# Substitutions in a minibinder against D-ribose pyranase

The target was D-ribose pyranase from Eubacteriales.

Target sequence: MKKDGILNRNLINAIADMGHTDIMIIGDVGVPIKDEKQRIDLAISEDLPSVGKVLELIMDEMIYEKVIVAEEQKLYNPLHFKNVSELSKRCKVDTMSHEDLFSTYLSKAKYIVRTGGFEPWGNVVLVAGIDAWKWFQKEGVITPDYYEERASFEE

Starting binder: DELSREERADAADWIYEQTGDYALYYALRKAVDKGPPVFDYYLSLYAALEGETVEEVKERFRRER

Co-folded model of the target and the binder:
Amino acid sequence: MKKDGILNRNLINAIADMGHTDIMIIGDVGVPIKDEKQRIDLAISEDLPSVGKVLELIMDEMIYEKVIVAEEQKLYNPLHFKNVSELSKRCKVDTMSHEDLFSTYLSKAKYIVRTGGFEPWGNVVLVAGIDAWKWFQKEGVITPDYYEERASFEE
Amino acid sequence: DELSREERADAADWIYEQTGDYALYYALRKAVDKGPPVFDYYLSLYAALEGETVEEVKERFRRER
């Protein structure tokens, strides 16, 4: 598959380094990054790049199995939530409280991608999936029922 | 609990003095006039960085400023 995609070397390398169940956070301009090893800093200026645009590019390149956002995004930034939900082709968008999102995922994230986005409650947690389609297309491998949805996705 | 407009502006300055993070400062300052919910969202990002709750940050701000 190719089309014009991600050219940023650090982001390309981060996506390539995502293993199954690894966590990536795509954050607004204020997203906290405690460990500099997590940092992929793309921010140039307000909304340059936006959270939505960066998310779109990552979702087109990375296999993900879960998308989690703040319930507050759904309630108080619904246009952004709608966009995130529409971009998420592989799974539905789950929610949890903003506080629980960060207490659960901030330290676990392998990478935190900072955008220039000014999107209150607009941070997005991605959980990396596997290319189950290729795994279960190999001769002799039997698709377990819990992988059937993922195994139907073709890269 | 809710910070006044003047307190929000002062809190943004106070956080910048501690962090040197201009982007967070810009976001906090922009949020001053968006009212307490948007400001407290950005305050919660600083709180997460420090391992505190928003309430703990507000307490520390009022004690130190």

All structures and binding outcomes here are computed predictions, not measurements.

1. Introduced into the starting binder, L24H+K30V+V38E produced no net change in predicted binding, so the start remained the parent, the best design so far. On helix 2, V30 kept the lysine's contact with target F118 but lost its salt bridge to target E46, while H24 settled against target G30. On helix 3, E38, like the valine, only grazed the target. Gains and losses may have cancelled.

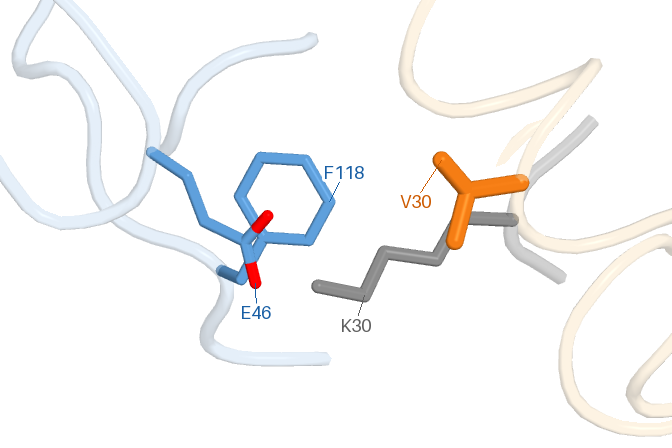
K30V beside target E46 and F118, with the old side chain gray, the new one orange and target residues blue. In every panel, a dashed line is a polar contact in that particular model; some don't hold up in repeat predictions, and the text doesn't count them.

2. With L49M, the binder performed like the parent in the model. This helix 3 leucine lay against target P32 and K34. Methionine kept both and reached target I33, and the backbone of binder A48 gained a hydrogen bond to target K34. Either hydrophobic side chain seemed adequate, and leucine stayed.

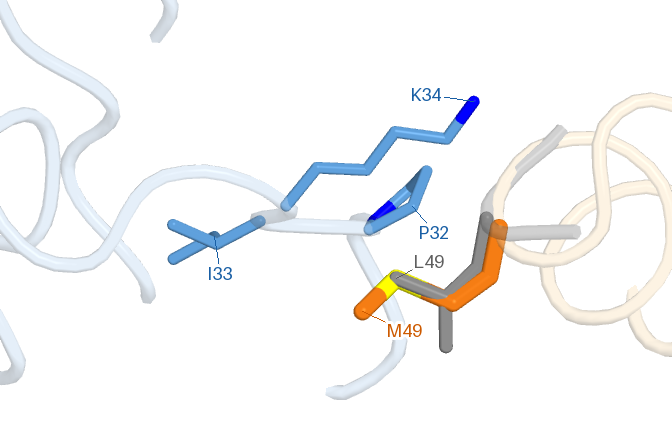
L49M with target P32, I33 and K34.

3. In this model, L49N appeared to leave the binder worse at binding the target. Asparagine still met target P32 but lost target K34. A polar amide probably covered this patch less well than leucine or methionine, and it was not kept.

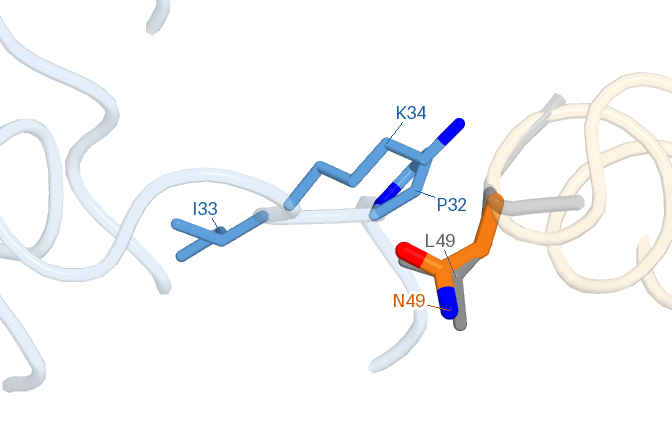
L49N with target P32, I33 and K34.

4. After L45S, the binder was predicted to hold the target more tightly than the parent did. The helix 3 leucine had rested on target G30, P32 and F102. Serine kept the proline contact and hydrogen-bonded to the backbone of target G30, while binder P37 and V38 closed onto target W121. A smaller side chain may have let the helix seat better. This design became the parent.

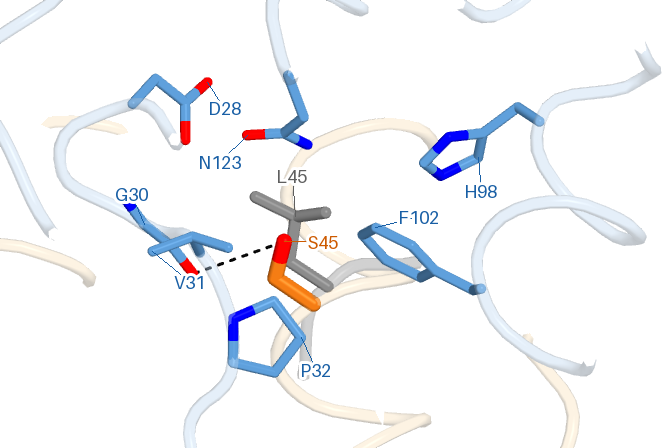
L45S among target residues including G30, P32 and F102.

5. Y42L was predicted to come out far behind the parent if tested. The helix 3 tyrosine had only brushed target D28 and F118 to P120, and leucine made no lasting contact. Binder P37 and V38 also lost their packing against target W121, and binder S45 lost its hydrogen bond. The ring may have helped position the helix more than its light contacts suggested.

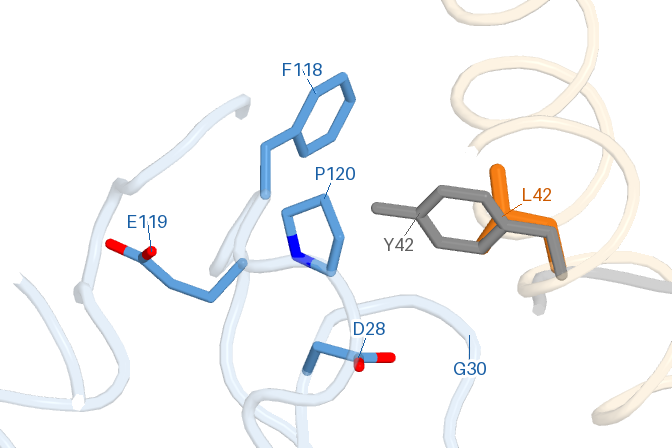
Y42L near target D28, F118, E119 and P120.

6. The P37E variant showed neither gain nor loss in predicted binding and was not kept. Proline on helix 3 had leaned on target W121, which glutamate hardly reached, so that contact appeared dispensable.

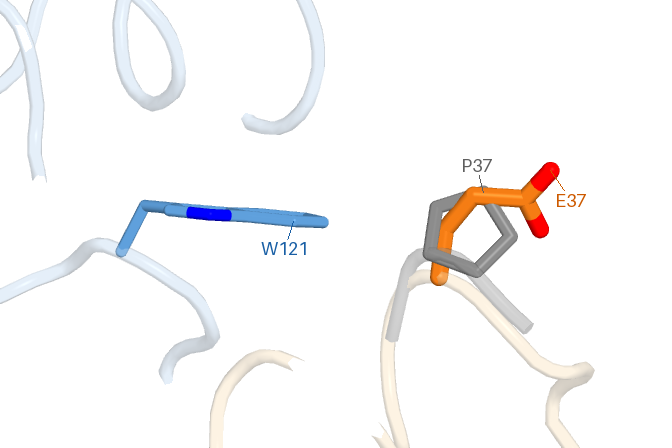
P37E beside target W121.

7. Introduced into the parent, Y41W produced a loss in predicted binding. This helix 3 tyrosine sat among target D28, H98, P120 and W121 and hydrogen-bonded to target D28 and N123. Tryptophan spread over more of the site but traded those bonds for one to target H98. The site seemed to prefer a ring with a well-placed hydroxyl to a larger ring.

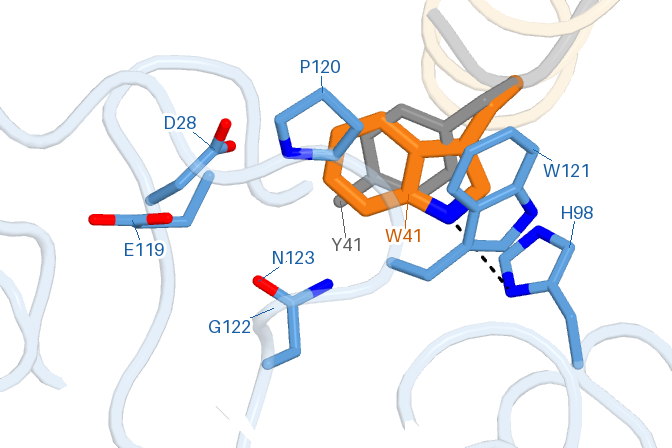
Y41W among target residues including D28, H98, W121 and N123.

8. With Y41E+S44T+L49Y, the binder underperformed the parent by a wide margin in the model. No reliable bound arrangement emerged, so the new contacts were unknown. Replacing the binder's Y41 ring with a negative charge near target D28 was a plausible cause, but the design also altered binder S44, which had hydrogen-bonded to target H98, and enlarged binder residue 49.

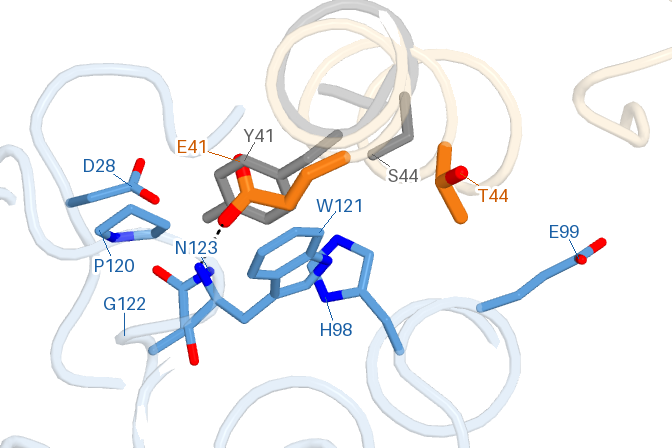
Y41E+S44T near target D28, H98, W121 and N123.

9. In this model, A23R appeared to leave the binder no better or worse at binding. The helix 2 alanine had barely reached target V29 and R114. Arginine formed a salt bridge with target D41 and lay against target A43 and R114, but the like charge of that last residue may have offset the benefit. Alanine stayed.

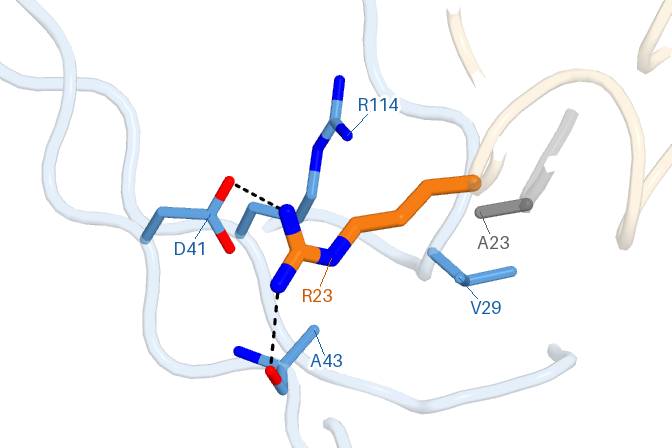
A23R with target V29, D41, A43 and R114.

10. After Y26F, the binder was expected to grip the target more tightly than the parent did. The helix 2 tyrosine had hydrogen-bonded to target E46 and touched target F118; phenylalanine instead lay against that glutamate. Binder Y42 also gained contact with target F118 and a hydrogen bond to the backbone of target E119, so the benefit may have been partly indirect. This design became the parent.

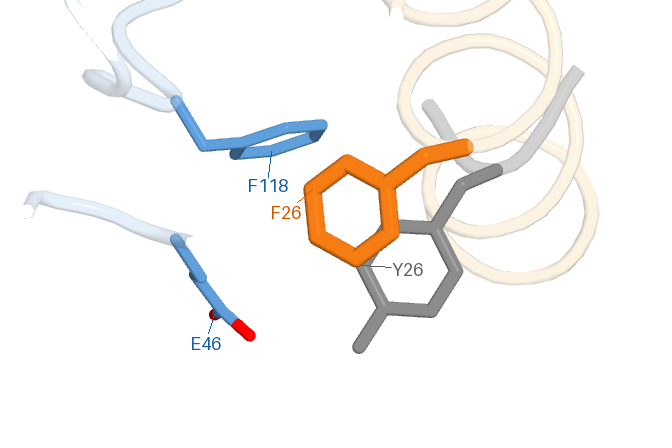
Y26F with target E46 and F118.

11. If tested, A23V+L24H+S45L was expected to finish far behind the parent. V23 gained packing against target V29 and R114, and H24 only skimmed target G30. L45 regained target F102 but gave up the serine's hydrogen bond, while binder Y42 lost its bond to target E119 and binder L49 left target I33. The result fitted the earlier preference for serine, although the other substitutions may have contributed.

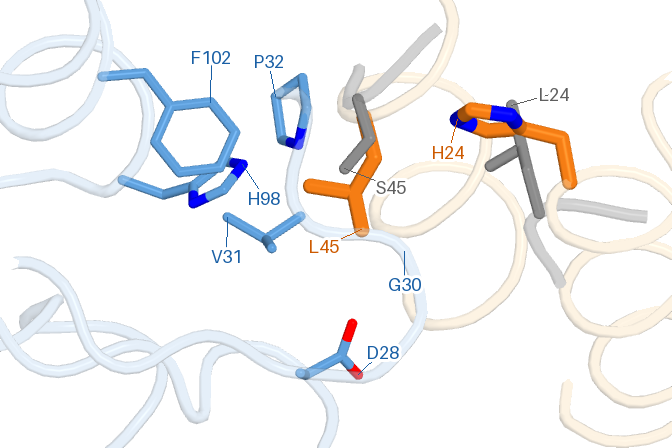
L24H+S45L near target G30, P32 and F102.

12. The L24Y+A27Y+S45I variant was dropped, with far worse predicted binding. The model could not place it on the target with confidence. Each substitution added bulk facing the target loop from V29 to P32, and isoleucine could not supply the serine's hydroxyl. Crowding was possible, but no single substitution could be blamed.

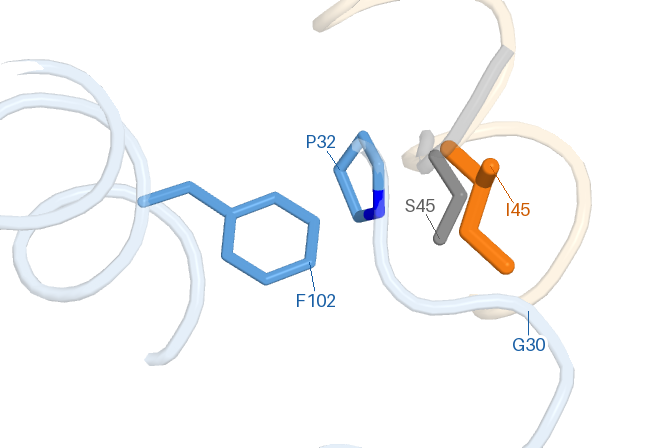
S45I with target G30, P32 and F102.

13. Introduced into the parent, A27V+Y41W+A48D produced a large loss in predicted binding. There was no dependable complex to inspect. Y41W had already been unfavorable alone, and A48D put a charge where alanine had met the nonpolar target residues P32 and F102, which may have deepened the loss. The part played by A27V was unclear.

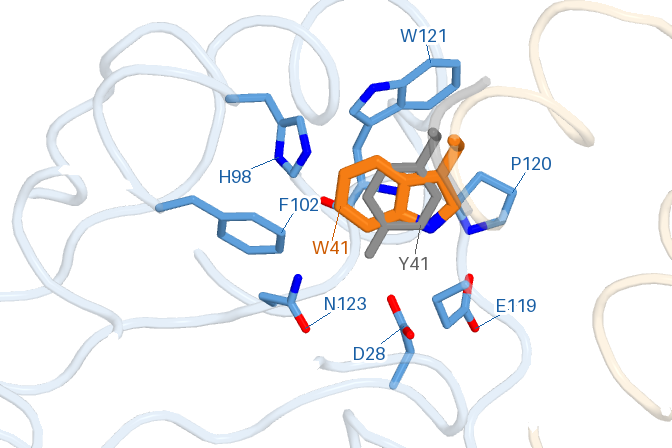
Y41W near target D28, H98, F102 and W121.

14. With E6D, the binder matched the parent in predicted binding. Neither acidic side chain made steady contact with the target from this helix 1 position, so shortening it presumably mattered little. The parent was retained.

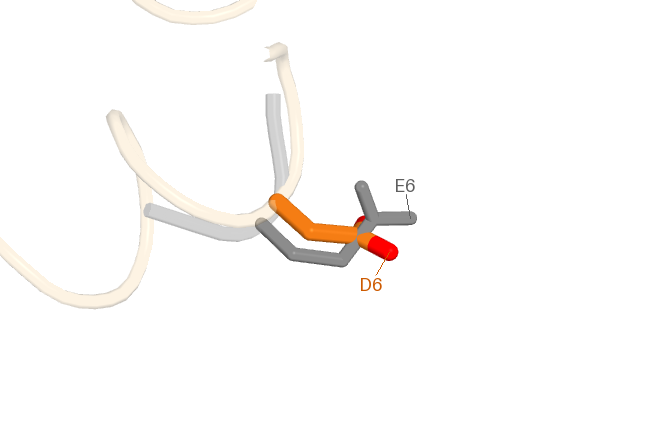
E6D, with no target residue close enough to draw.

15. In this model, A23W appeared to make binding neither better nor worse. Tryptophan reached far beyond the alanine to cover target V29, A43, I44, S45 and R114, and binder D21 gained a salt bridge to target R114. The contacts did not explain why this brought no benefit. Alanine again stayed.

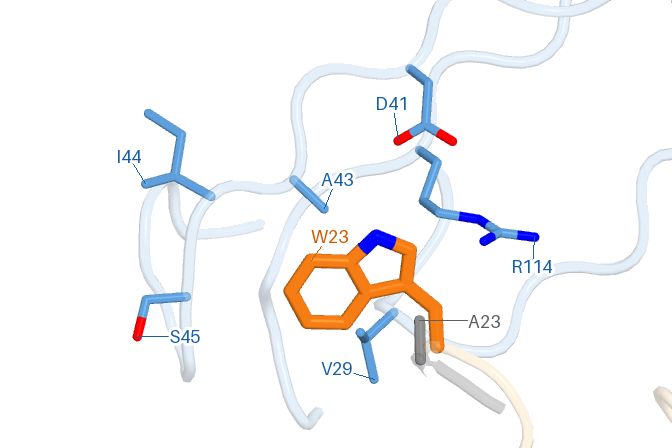
A23W with target V29, A43, I44, S45 and R114.

16. After I15V+A23G+Y42F, the binder's computed hold on the target was tighter than the parent's. V15 on helix 1 made no steady target contact, and G23 remained as marginal as alanine. F42 lay against target F118 and P120, without the tyrosine's hydrogen bonds to target D28 and E119; binder S45 also lost its bond to target G30. A nonpolar ring may have suited this patch, but no design isolated Y42F. All three substitutions passed into the new parent.

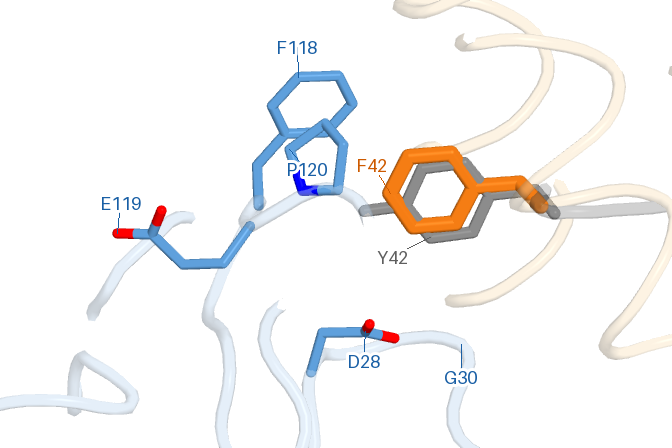
Y42F with target D28, F118, E119 and P120.

17. G23M+Y41L+F42I was predicted to fall far behind the parent if tested. Its position on the target was too uncertain to read contacts from. The design removed the neighboring helix 3 rings that had engaged the target loop from F118 to N123. Branched aliphatic side chains probably could not replace them, although an effect of G23M was not excluded.

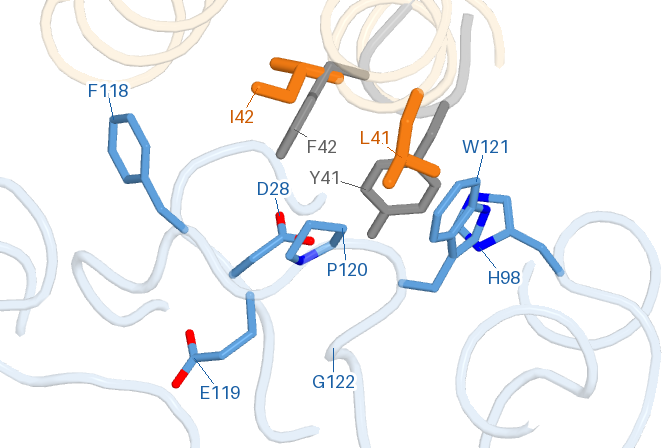
Y41L+F42I near target D28, H98, F118, P120 and W121.

18. The F26H variant brought no predicted gain or loss, and phenylalanine stayed. Histidine exchanged packing against target E46 for a hydrogen bond to it, and binder K30 added packing against the same glutamate. A polar ring was thus tolerated here, suggesting that the earlier Y26F gain was not simply a matter of removing polarity.

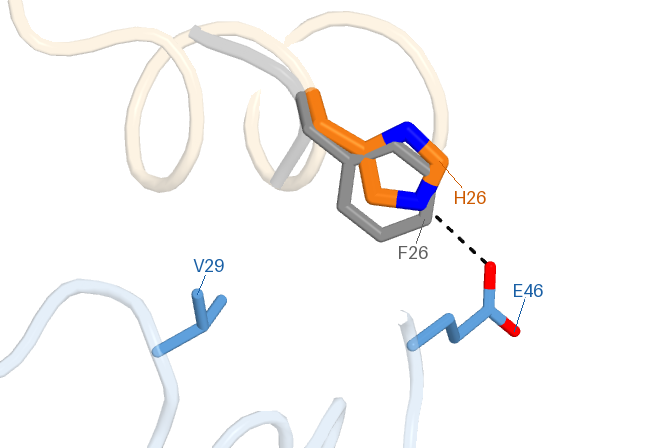
F26H with target V29 and E46.

19. Introduced into the parent, K30I+P37D+F42L produced a large drop in predicted binding. I30 kept target F118 but lost the salt bridge to target E46, D37 made no steady contact, and L42 only grazed the target. Binder V38 came away from target P120 and W121, and new contacts at binder D21, G23 and A27 did not compensate. Leucine at 42 was the likeliest cause, given its earlier effect alone.

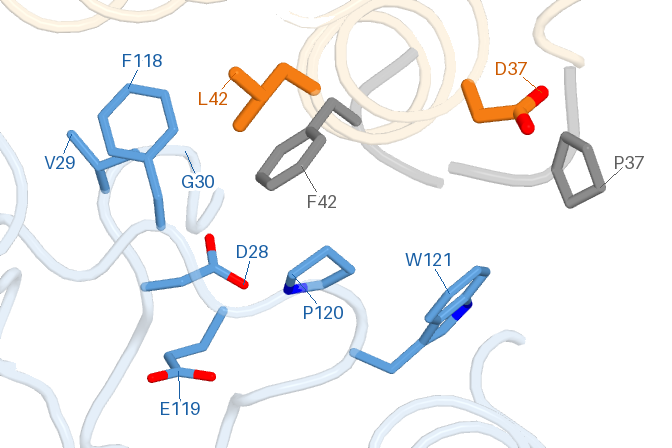
P37D+F42L near target F118, P120 and W121.

The best design overall was design 16, which carried I15V+A23G+Y26F+Y42F+L45S. It was predicted to bind far better than the start, with a confidently modelled interface.

Final binder: DELSREERADAADWVYEQTGDYGLYFALRKAVDKGPPVFDYFLSSYAALEGETVEEVKERFRRER

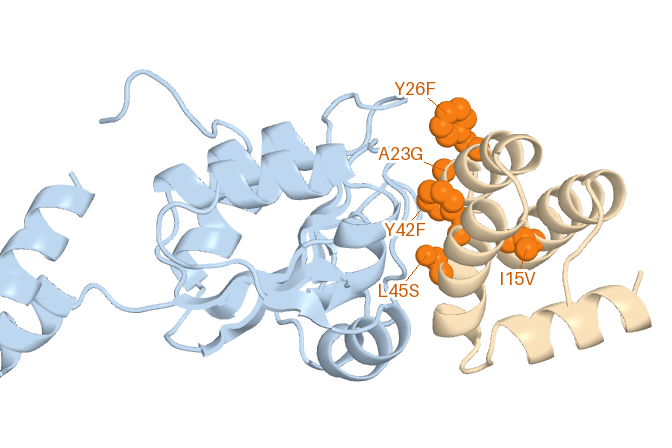
The final complex, with the target pale blue, the binder pale orange and the side chains that differ from the start as orange spheres.

Against this target, the predictions favored an interface carried by neighboring aromatic residues on binder helix 3. Position 41 did best as tyrosine, with its ring against target H98, P120 and W121 and hydrogen bonds to target D28 and N123. Position 42 favored phenylalanine or tyrosine beside target F118 and P120. Around target P32, the preferred binder residues were a small serine at 45 and a hydrophobic leucine or methionine at 49. Binder V38, S44 and A48 completed this face, although none was varied alone.

On helix 2, the predictions favored phenylalanine or histidine at 26, facing target E46. Binder K30 formed a salt bridge to the same glutamate but was not shown to be essential, and large side chains at binder position 23 added contacts without predicted benefit. The binder substitutions to avoid were tryptophan at 41, leucine at 42, a return to leucine at 45 and asparagine at 49. Combined substitutions argued, less directly, against losing the ring at 41, placing a charge at 48 or crowding the target loop from V29 to P32.